The target is an ABM domain-containing protein, possibly one domain of a longer chain, and the binder is a nanobody.

Target sequence: MTIAGVSPGSGSQARSEQSNGGLPMKHYAMSTRTISDAINTSGLLVVAQWEAKEGEADKVAAILDSFLPEAQKDPGTKLFLIGRGKDNPAQFLFYELFQDEAAFKAHAESAYFKTYIAEQALPLLAKRERTQYTLL

Starting nanobody: QVQLQESGGGLVQAGGSLRLSCAASGITLIGSVLAWYRQTPGKQRERIAIIYLSGRIEYVDSVKGRFTISRDDAKNTMYLQMNSLIPEDTAVYYCNLTYDTGDTLKDFWGRGTQVTVSS

Predicted starting complex, target first:
């Protein structure tokens, strides 16, 4: 969980993950903290858009299933979401909020990033764009 | 302006050998992921050999021990040495170069070269 702080009004919050029927429960980057806490602090927003090579989209999704928990538990990550294109399942969107630029650098240089992203996923991609934004 | 040109395909008897070449222009092999794919009619392309950015090499099980991927950076050319060929190796072979700047990734393909292995 990348978000520092606790739910408004208490130091404890609903810590159980909420499952949508029929889907495996995924741990969101906010299991111990609220979106409010993430937004109210400065940070670096990183948005990436991927497109998998023809026939590789399910492999990319499987790699990202392994990658996501590692990124979410990184202490410098405030929020880490990955979406798969609803109309084009070869497309993936990353919406990543880091504490600061140093936290993003630590994430990008991590063992889990090298293993899952640099080595396994990137060779399966036809396209990737990654852009950084200062959080307002 | 980026071009990848395969050569070295053709007809070969089972048990024989071929060496495929892929010459790159407009882009350097240095800093790229290099791979060979193959495709039989009606099937998706299959990656059969890869050189990762780290230099680590990986093959699919069906070609391990028979095929060798390599590169010559001075000639800006990658290769696939194919030994002990069997009829099941008959396919169009494509070279692939994936270039990544850290923020932008681009993917380049050759036009393909036919390899036909006869019994």
């Amino acid at each position: 969980m990348t978000i520092a702080g606790v739910s408004p009004g208490s130091g404890s919050q609903a810590r159980s993950e909420q499952s949508n029927g029929g889907l495996p429960m995924k741990h969101y980057a906010m299991s111990t903290r609220t979106i409010s806490d993430a937004i109210n602090t400065s940070g670096l927003l990183v948005v990436a858009q991927w497109e998998a090579k023809e026939g590789e989209a399910d492999k990319v999704a499987a790699i990202l299933d392994s990658f996501l928990p590692e990124a979410q538990k990184d202490p410098g990550t405030k929020l880490f979401l990955i979406g798969r294109g609803k109309d084009n399942p070869a497309q993936f969107l990353f919406y990543e909020l880091f504490q600061d630029e140093a936290a993003f650098k630590a994430h990008a240089e991590s063992a889990y990033f090298k293993t899952y992203i640099a080595e396994q996923a990137l060779p399966l991609l036809a396209k990737r764009e990654r852009t950084q934004y200062t959080l307002l | 302006q980026v071009q990848l040109q395969e050569s070295g395909g053709g007809l070969v008897q089972a048990g024989g050998s071929l060496r495929l070449s892929c010459a790159a222009s407009g882009i350097t092999l240095i800093g790229s992921v290099l791979a060979w794919y193959r495709q039989t009619p009606g099937k998706q392309r299959e990656r059969i050999a890869i050189i990762y950015l780290s230099g680590r090499i990986e093959y699919v099980d069906s070609v391990k021990g028979r095929f060798t991927i390599s590169r010559d950076d001075a000639k800006n050319t990658m290769y696939l040495q194919m030994n002990s060929l069997i009829p099941e190796d008959t396919a169009v072979y494509y070279c692939n170069l994936t270039y990544d700047t850290g923020d932008t990734l681009k993917d380049f393909w050759g036009r393909g070269t036919q390899v036909t292995v006869s019994s």

The site on the target combines helical residues E119, L122 and P123, loop residue L125, a strand running from A126 to R130, and K53 on another strand. Numbering is sequential along each chain and follows no antibody scheme. All structures and binding changes here are computed, and none has been checked by experiment. Each design is compared with its parent sequence, the best one so far.

## Design 1: Aromatic side chains

Q: What does I50W/L105Y do to the starting nanobody?

A: The calculation disfavors it. Binder I50 in CDR2 rests on target P123, while L105 in CDR3 nestles against target L122 and L125 through R128. The variant has no reliable pose, so crowding by the larger rings is only an inference.

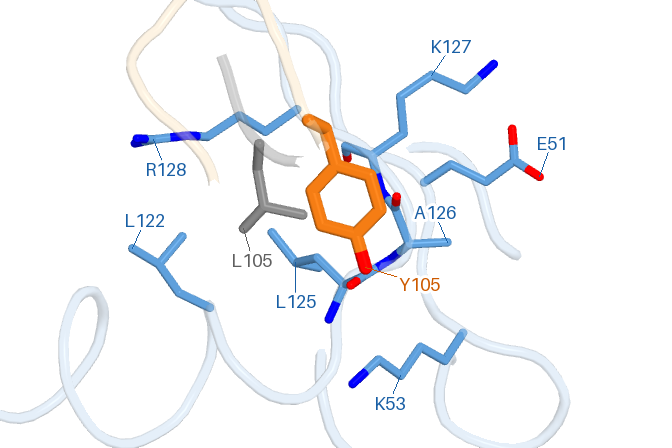
L105Y is overlaid on the parent pose near target L122 and L125 through R128, with the old side chain gray, the new one orange and target residues blue. These views use one predicted model apiece and draw its polar contacts as dashes; the text counts only contacts that most of the models share.

## Design 2: Two glutamates

Q: How does I50M/T98E/D107E fare?

A: It is disfavored and cannot be placed confidently. Target K53 already has a hydrogen bond from binder T98 and a salt bridge from D107, both in CDR3. Two longer acids may crowd that spot, although the flexible methionine could also contribute.

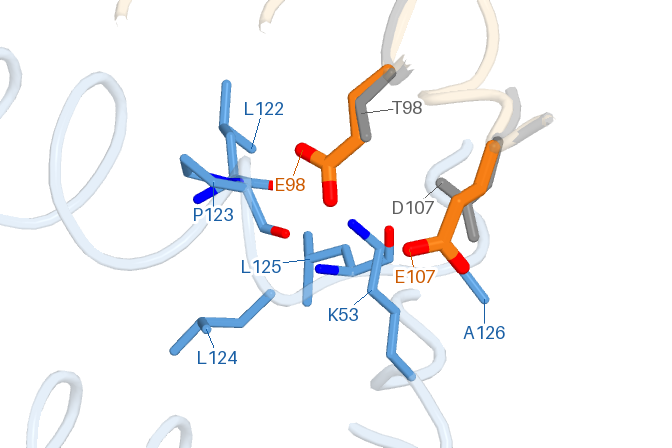
T98E/D107E is overlaid on the parent pose near target K53 and L122 through A126.

## Design 3: Shifting charge

Q: What follows from S54R/D103Q/D107P?

A: The calculation disfavors it, leaving the binding mode uncertain. Binder S54 only grazes target E119, but the two aspartates form salt bridges with target R130 and K53. Both charges disappear, and proline may also distort the CDR3 backbone.

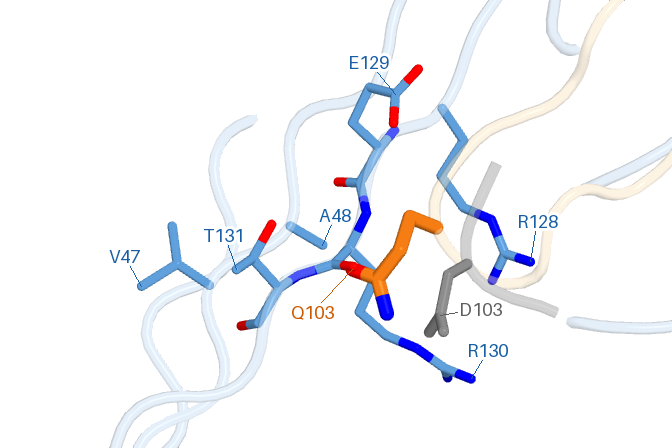
D103Q is overlaid on the parent pose near target R128, E129 and R130.

## Design 4: Smaller residues in CDR3

Q: What happens with T98S/D103G/L105V?

A: This design is disfavored, with no dependable pose. In the parent sequence, binder D103 and L105 pair backbone to backbone with target R130 and R128. Glycine may loosen that pairing, valine may fall short of leucine's contacts, and serine trims the side chain facing target K53.

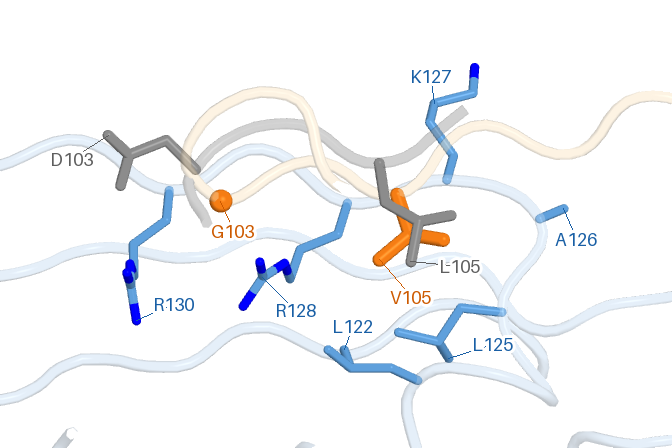
D103G/L105V is overlaid on the parent pose near target L122, R128 and R130.

## Design 5: Along CDR3

Q: Where does N96T/G102R/D107H land?

A: It is disfavored by the calculation, and its contacts are unresolved. Binder N96 and D107 both engage target K53, while the G102 backbone hydrogen-bonds to target R128 and R130. The mutations plausibly disturb both regions.

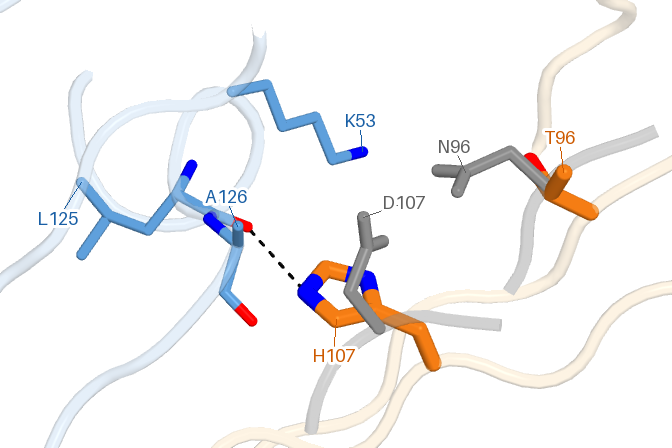
N96T/D107H is shown with target K53, L125 and A126.

## Design 6: Charged positions

Q: How does R56N/D100E/D107F compare?

A: The calculation disfavors it. Binder R56, D100 and D107 form salt bridges with target E119, R128 and K53, respectively. Removing two charges and moving the third outward may weaken this pattern, but no trustworthy pose shows how.

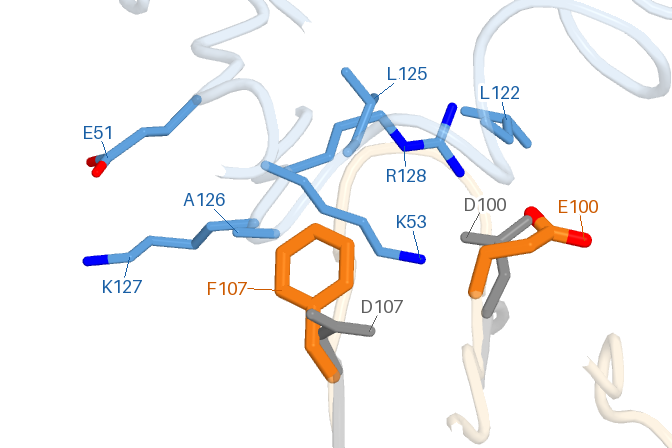
D100E/D107F is overlaid on the parent pose near target K53, A126 and R128.

## Design 7: Arginine and glycine

Q: What comes of L105R/D107G?

A: It is disfavored and finds no convincing placement. Arginine would bring positive charge into the leucine's seat beside target K127 and R128, probably a poor match. Glycine removes the side chain that reaches target K53.

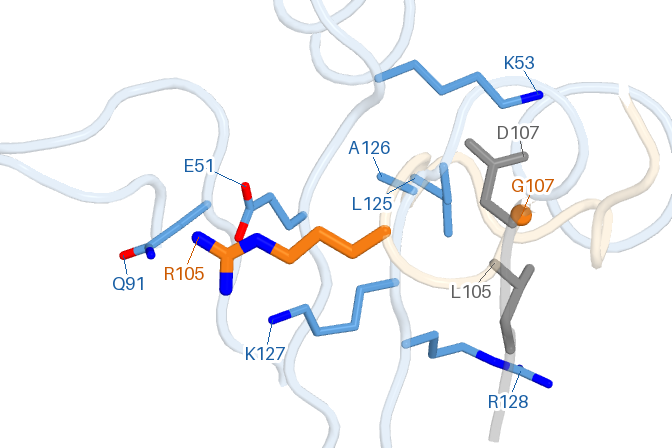
L105R/D107G is overlaid on the parent pose near target K53, K127 and R128.

## Design 8: Facing helix and strand

Q: What is the effect of Y52R/R56V/T104S?

A: The calculation disfavors it, with no clear pose. Binder Y52 lies against target E119 and P123, R56 pairs with that glutamate, and T104 hydrogen-bonds to target E129. Losing the ring and the original salt bridge may loosen CDR2's hold.

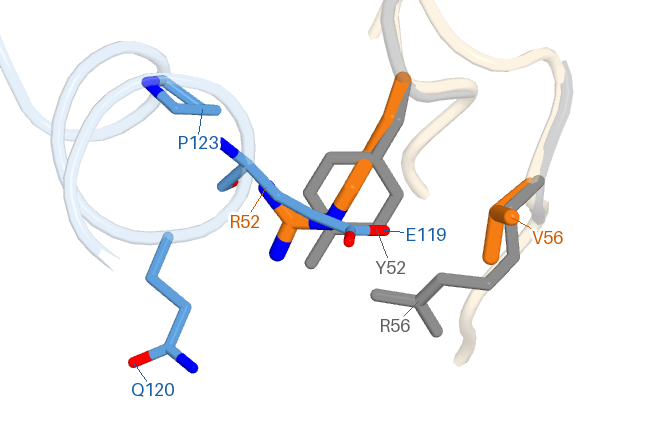
Y52R/R56V is overlaid on the parent pose near target E119, Q120 and P123.

## Design 9: Hydroxyl to methyl

Q: What does T98V do?

A: It is favored by the calculation and enters the parent sequence. Valine gives up threonine's hydrogen bond to target K53 and only brushes target K53, L122 and P123, so contacts alone do not explain the gain. Perhaps a nonpolar group of similar shape is easier to bury beside leucine and proline.

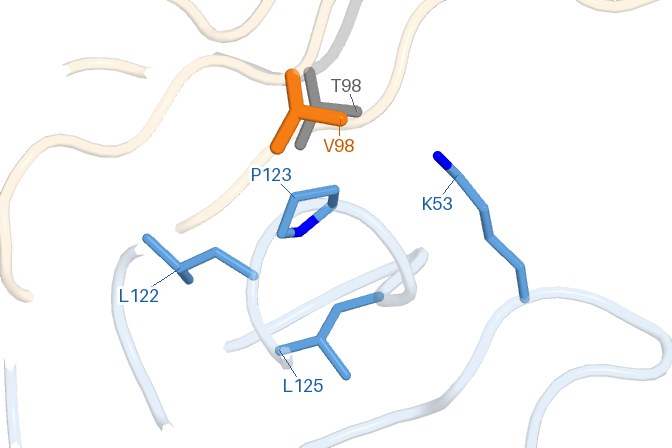
T98V is shown with target K53, L122, P123 and L125.

## Design 10: Polar replacements

Q: How does I30S/V98T/L105N fare?

A: It is strongly disfavored, without a reliable pose. Binder I30 in CDR1 has no persistent target contact. V98T undoes the preceding gain, and asparagine probably replaces leucine poorly against target L122 and L125.

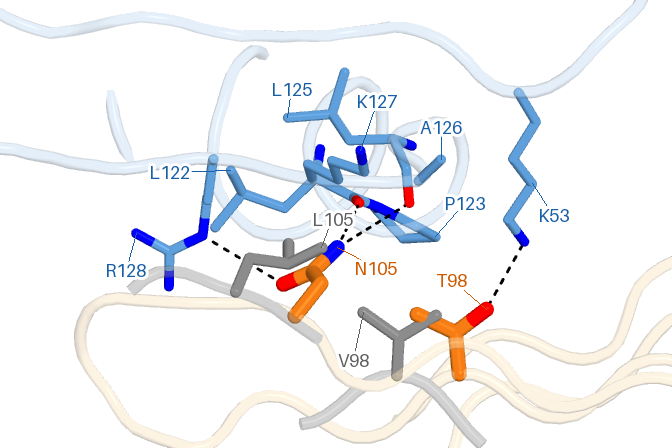
V98T/L105N is shown with target K53, L122, L125 and R128.

## Design 11: Serine and glutamate

Q: What happens with R56S/V98E?

A: The calculation strongly disfavors it and settles on no pose. Serine cannot keep the salt bridge to target E119. Glutamate may be costly to bury beside target L122 and P123, even with target K53 nearby.

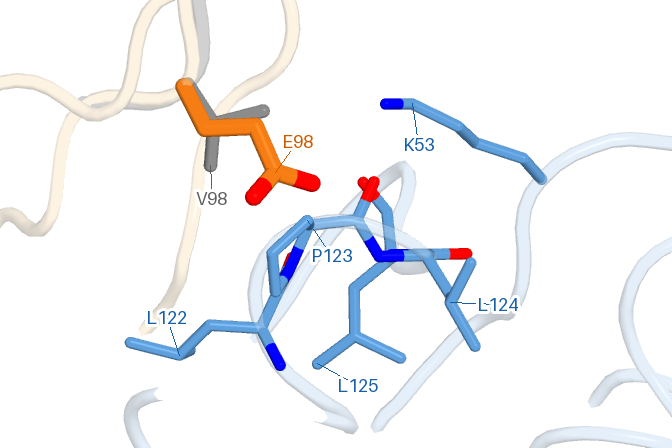
V98E is overlaid on the parent pose near target K53, L122 and P123.

## Design 12: Three leucines

Q: Where does L29V/L53P/L105S land?

A: It is disfavored by a wide margin, and its placement is uncertain. Binder L29 makes no lasting contact, and binder L53 just grazes target L122. Lost packing at binder L105 is a likely cause, though proline could also reshape CDR2.

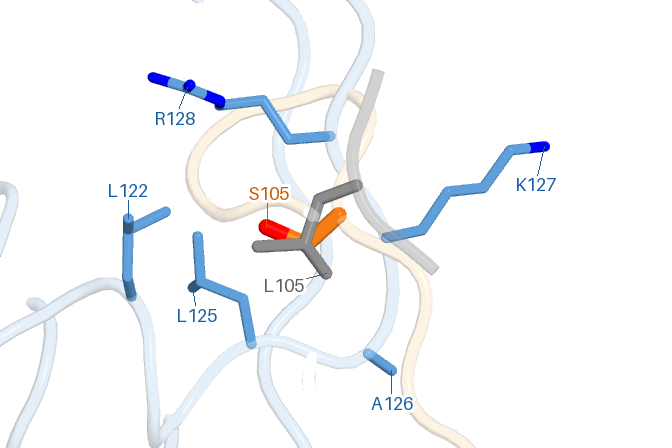
L105S is overlaid on the parent pose near target L122 and L125 through R128.

## Design 13: Close relatives and a charge

Q: What follows from Y52F/V98R/L105I?

A: The calculation strongly disfavors it, and its contacts cannot be assigned. Arginine at binder position 98 may repel target K53 or simply not fit. The subtler mutations, removing a hydroxyl and moving a branch, cannot be judged separately.

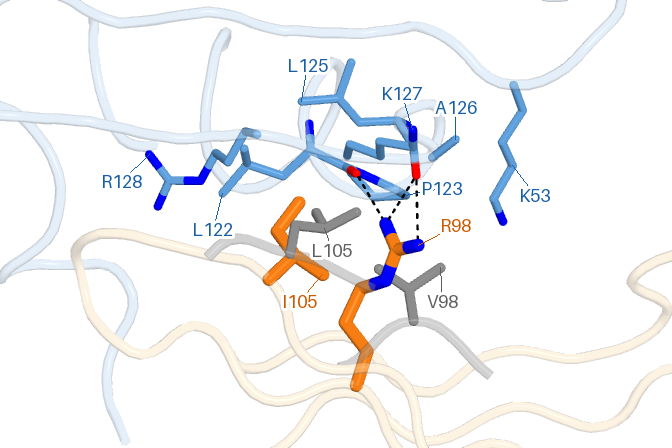
V98R/L105I is shown with target K53, L122, P123 and R128.

## Design 14: Two arginines

Q: How does V33R/Y52R compare?

A: It is heavily disfavored, with no credible pose. Binder V33 in CDR1 and Y52 in CDR2 both lean on target P123. Long, charged side chains probably make poor partners for that nonpolar ring.

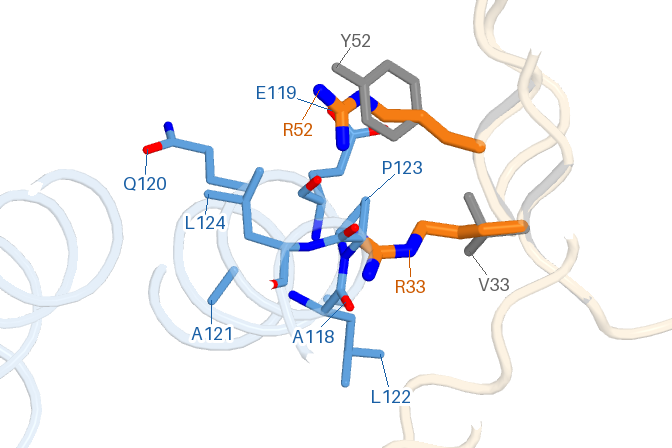
V33R/Y52R is overlaid on the parent pose near target A118 through L124.

## Design 15: Changing size and shape

Q: What comes of S54R/N96T/G102Y?

A: The calculation strongly disfavors it and leaves its geometry unresolved. In the current parent sequence, binder S54 hydrogen-bonds to target E119, and N96 to target K53. Both bonds are at risk, and tyrosine may hinder the backbone shape that lets G102 meet target R128 and R130.

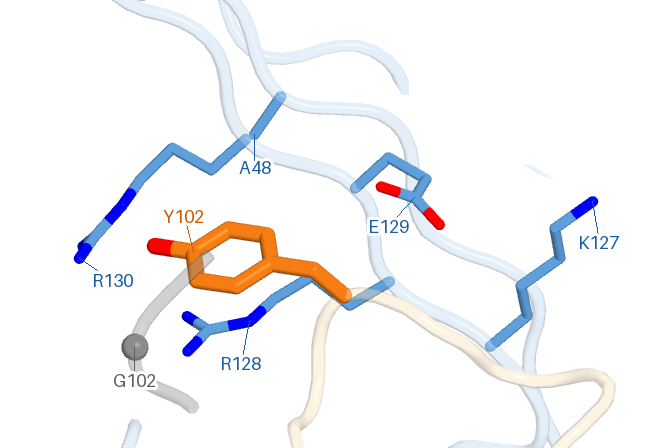
G102Y is overlaid on the parent pose near target K127 through R130.

## Design 16: Two aspartates

Q: What is the effect of D103N/D107S?

A: The calculation favors it, and both mutations join the parent sequence. Binder N103 keeps the backbone pairing with target R130, trading the salt bridge for a hydrogen bond and packing. S107 loses the salt bridge to target K53 but stays against target A126 and adds a backbone hydrogen bond to it. Elsewhere, binder D100 loses its packing against target L122. Longer strand pairing may outweigh these losses, though neither mutation is tested alone.

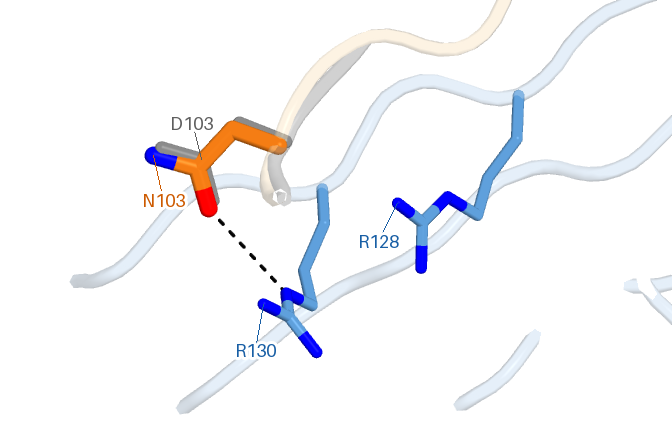
D103N is shown with target R128 and R130.

## Design 17: CDR1 and CDR3

Q: How does V33I/Y99R/K106R fare?

A: It is favored, and all three mutations carry forward. Binder I33 rests on target P123 as valine does, and position 99 has no stable contact before or after. Whereas binder K106 only skims target A126, R106 lies along target K127 and forms a salt bridge with target E129. These contacts could explain the gain, but the credit cannot be divided.

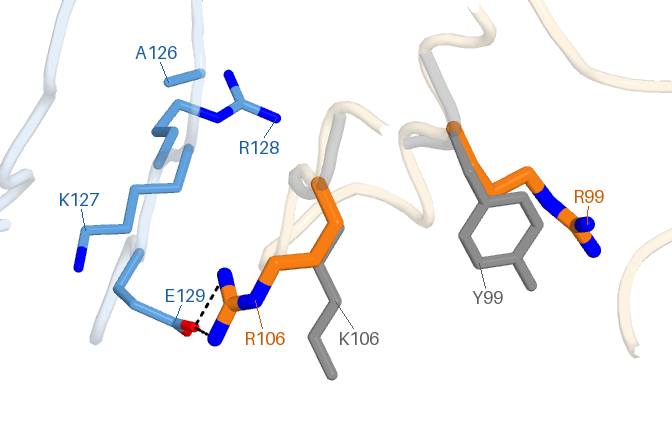
Y99R/K106R is shown with target A126 through E129.

## Design 18: A tyrosine and two threonines

Q: What happens with Y52R/T101N/T104I?

A: It is disfavored, so the parent sequence stays. Binder R52 still touches target E119 and hydrogen-bonds to its backbone, but loses target P123. I104 gives up the hydrogen bond and packing with target E129 and scarcely reaches target R128, while position 101 remains without steady contact. Binder I33 and D100 gain packing against target L122, and R106 loses it against target K127. The losses appear to dominate.

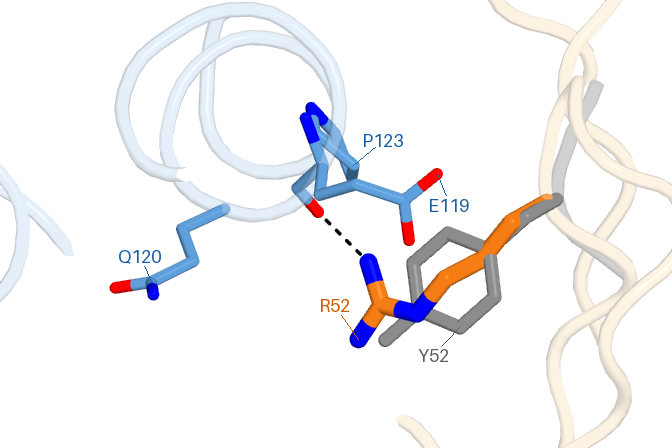
Y52R is shown with target E119, Q120 and P123.

## What this target wants

The best is design 17, which carries V33I/T98V/Y99R/D103N/K106R/D107S. The calculation strongly favors it over the start and models its interface with confidence.

Final nanobody: QVQLQESGGGLVQAGGSLRLSCAASGITLIGSILAWYRQTPGKQRERIAIIYLSGRIEYVDSVKGRFTISRDDAKNTMYLQMNSLIPEDTAVYYCNLVRDTGNTLRSFWGRGTQVTVSS

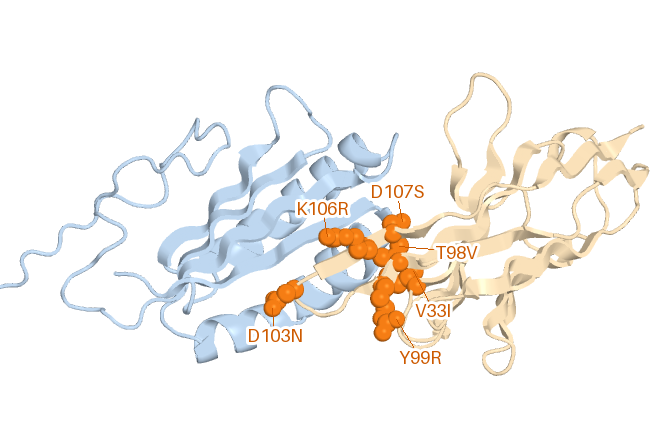
The final complex shows the target in pale blue and the binder in pale orange, with side chains that differ from the start as orange spheres.

The predictions favor a CDR3 that pairs with the target strand, joining the backbones of binder N103, L105 and S107 to target R130, R128 and A126. Leucine suits position 105, and neutral polar residues suit 103 and 107. Around them, binder D100 pairs with target R128, G102 supplies backbone hydrogen bonds, and T104 and R106 offer a hydroxyl and a positive charge to target E129.

At the helix, the favored binder covers target P123 with aliphatic I33 and I50 and aromatic Y52, while R56 meets target E119. Binder Y37 and N96 hydrogen-bond to target K53, W109 lies against it, and small, nonpolar V98 sits nearby.

The predictions argue against charge at binder position 98, arginine at 52, bulk at 102, and replacing R56 or L105. These cautions come from combined mutations, and only the preference for valine over threonine at 98 is isolated.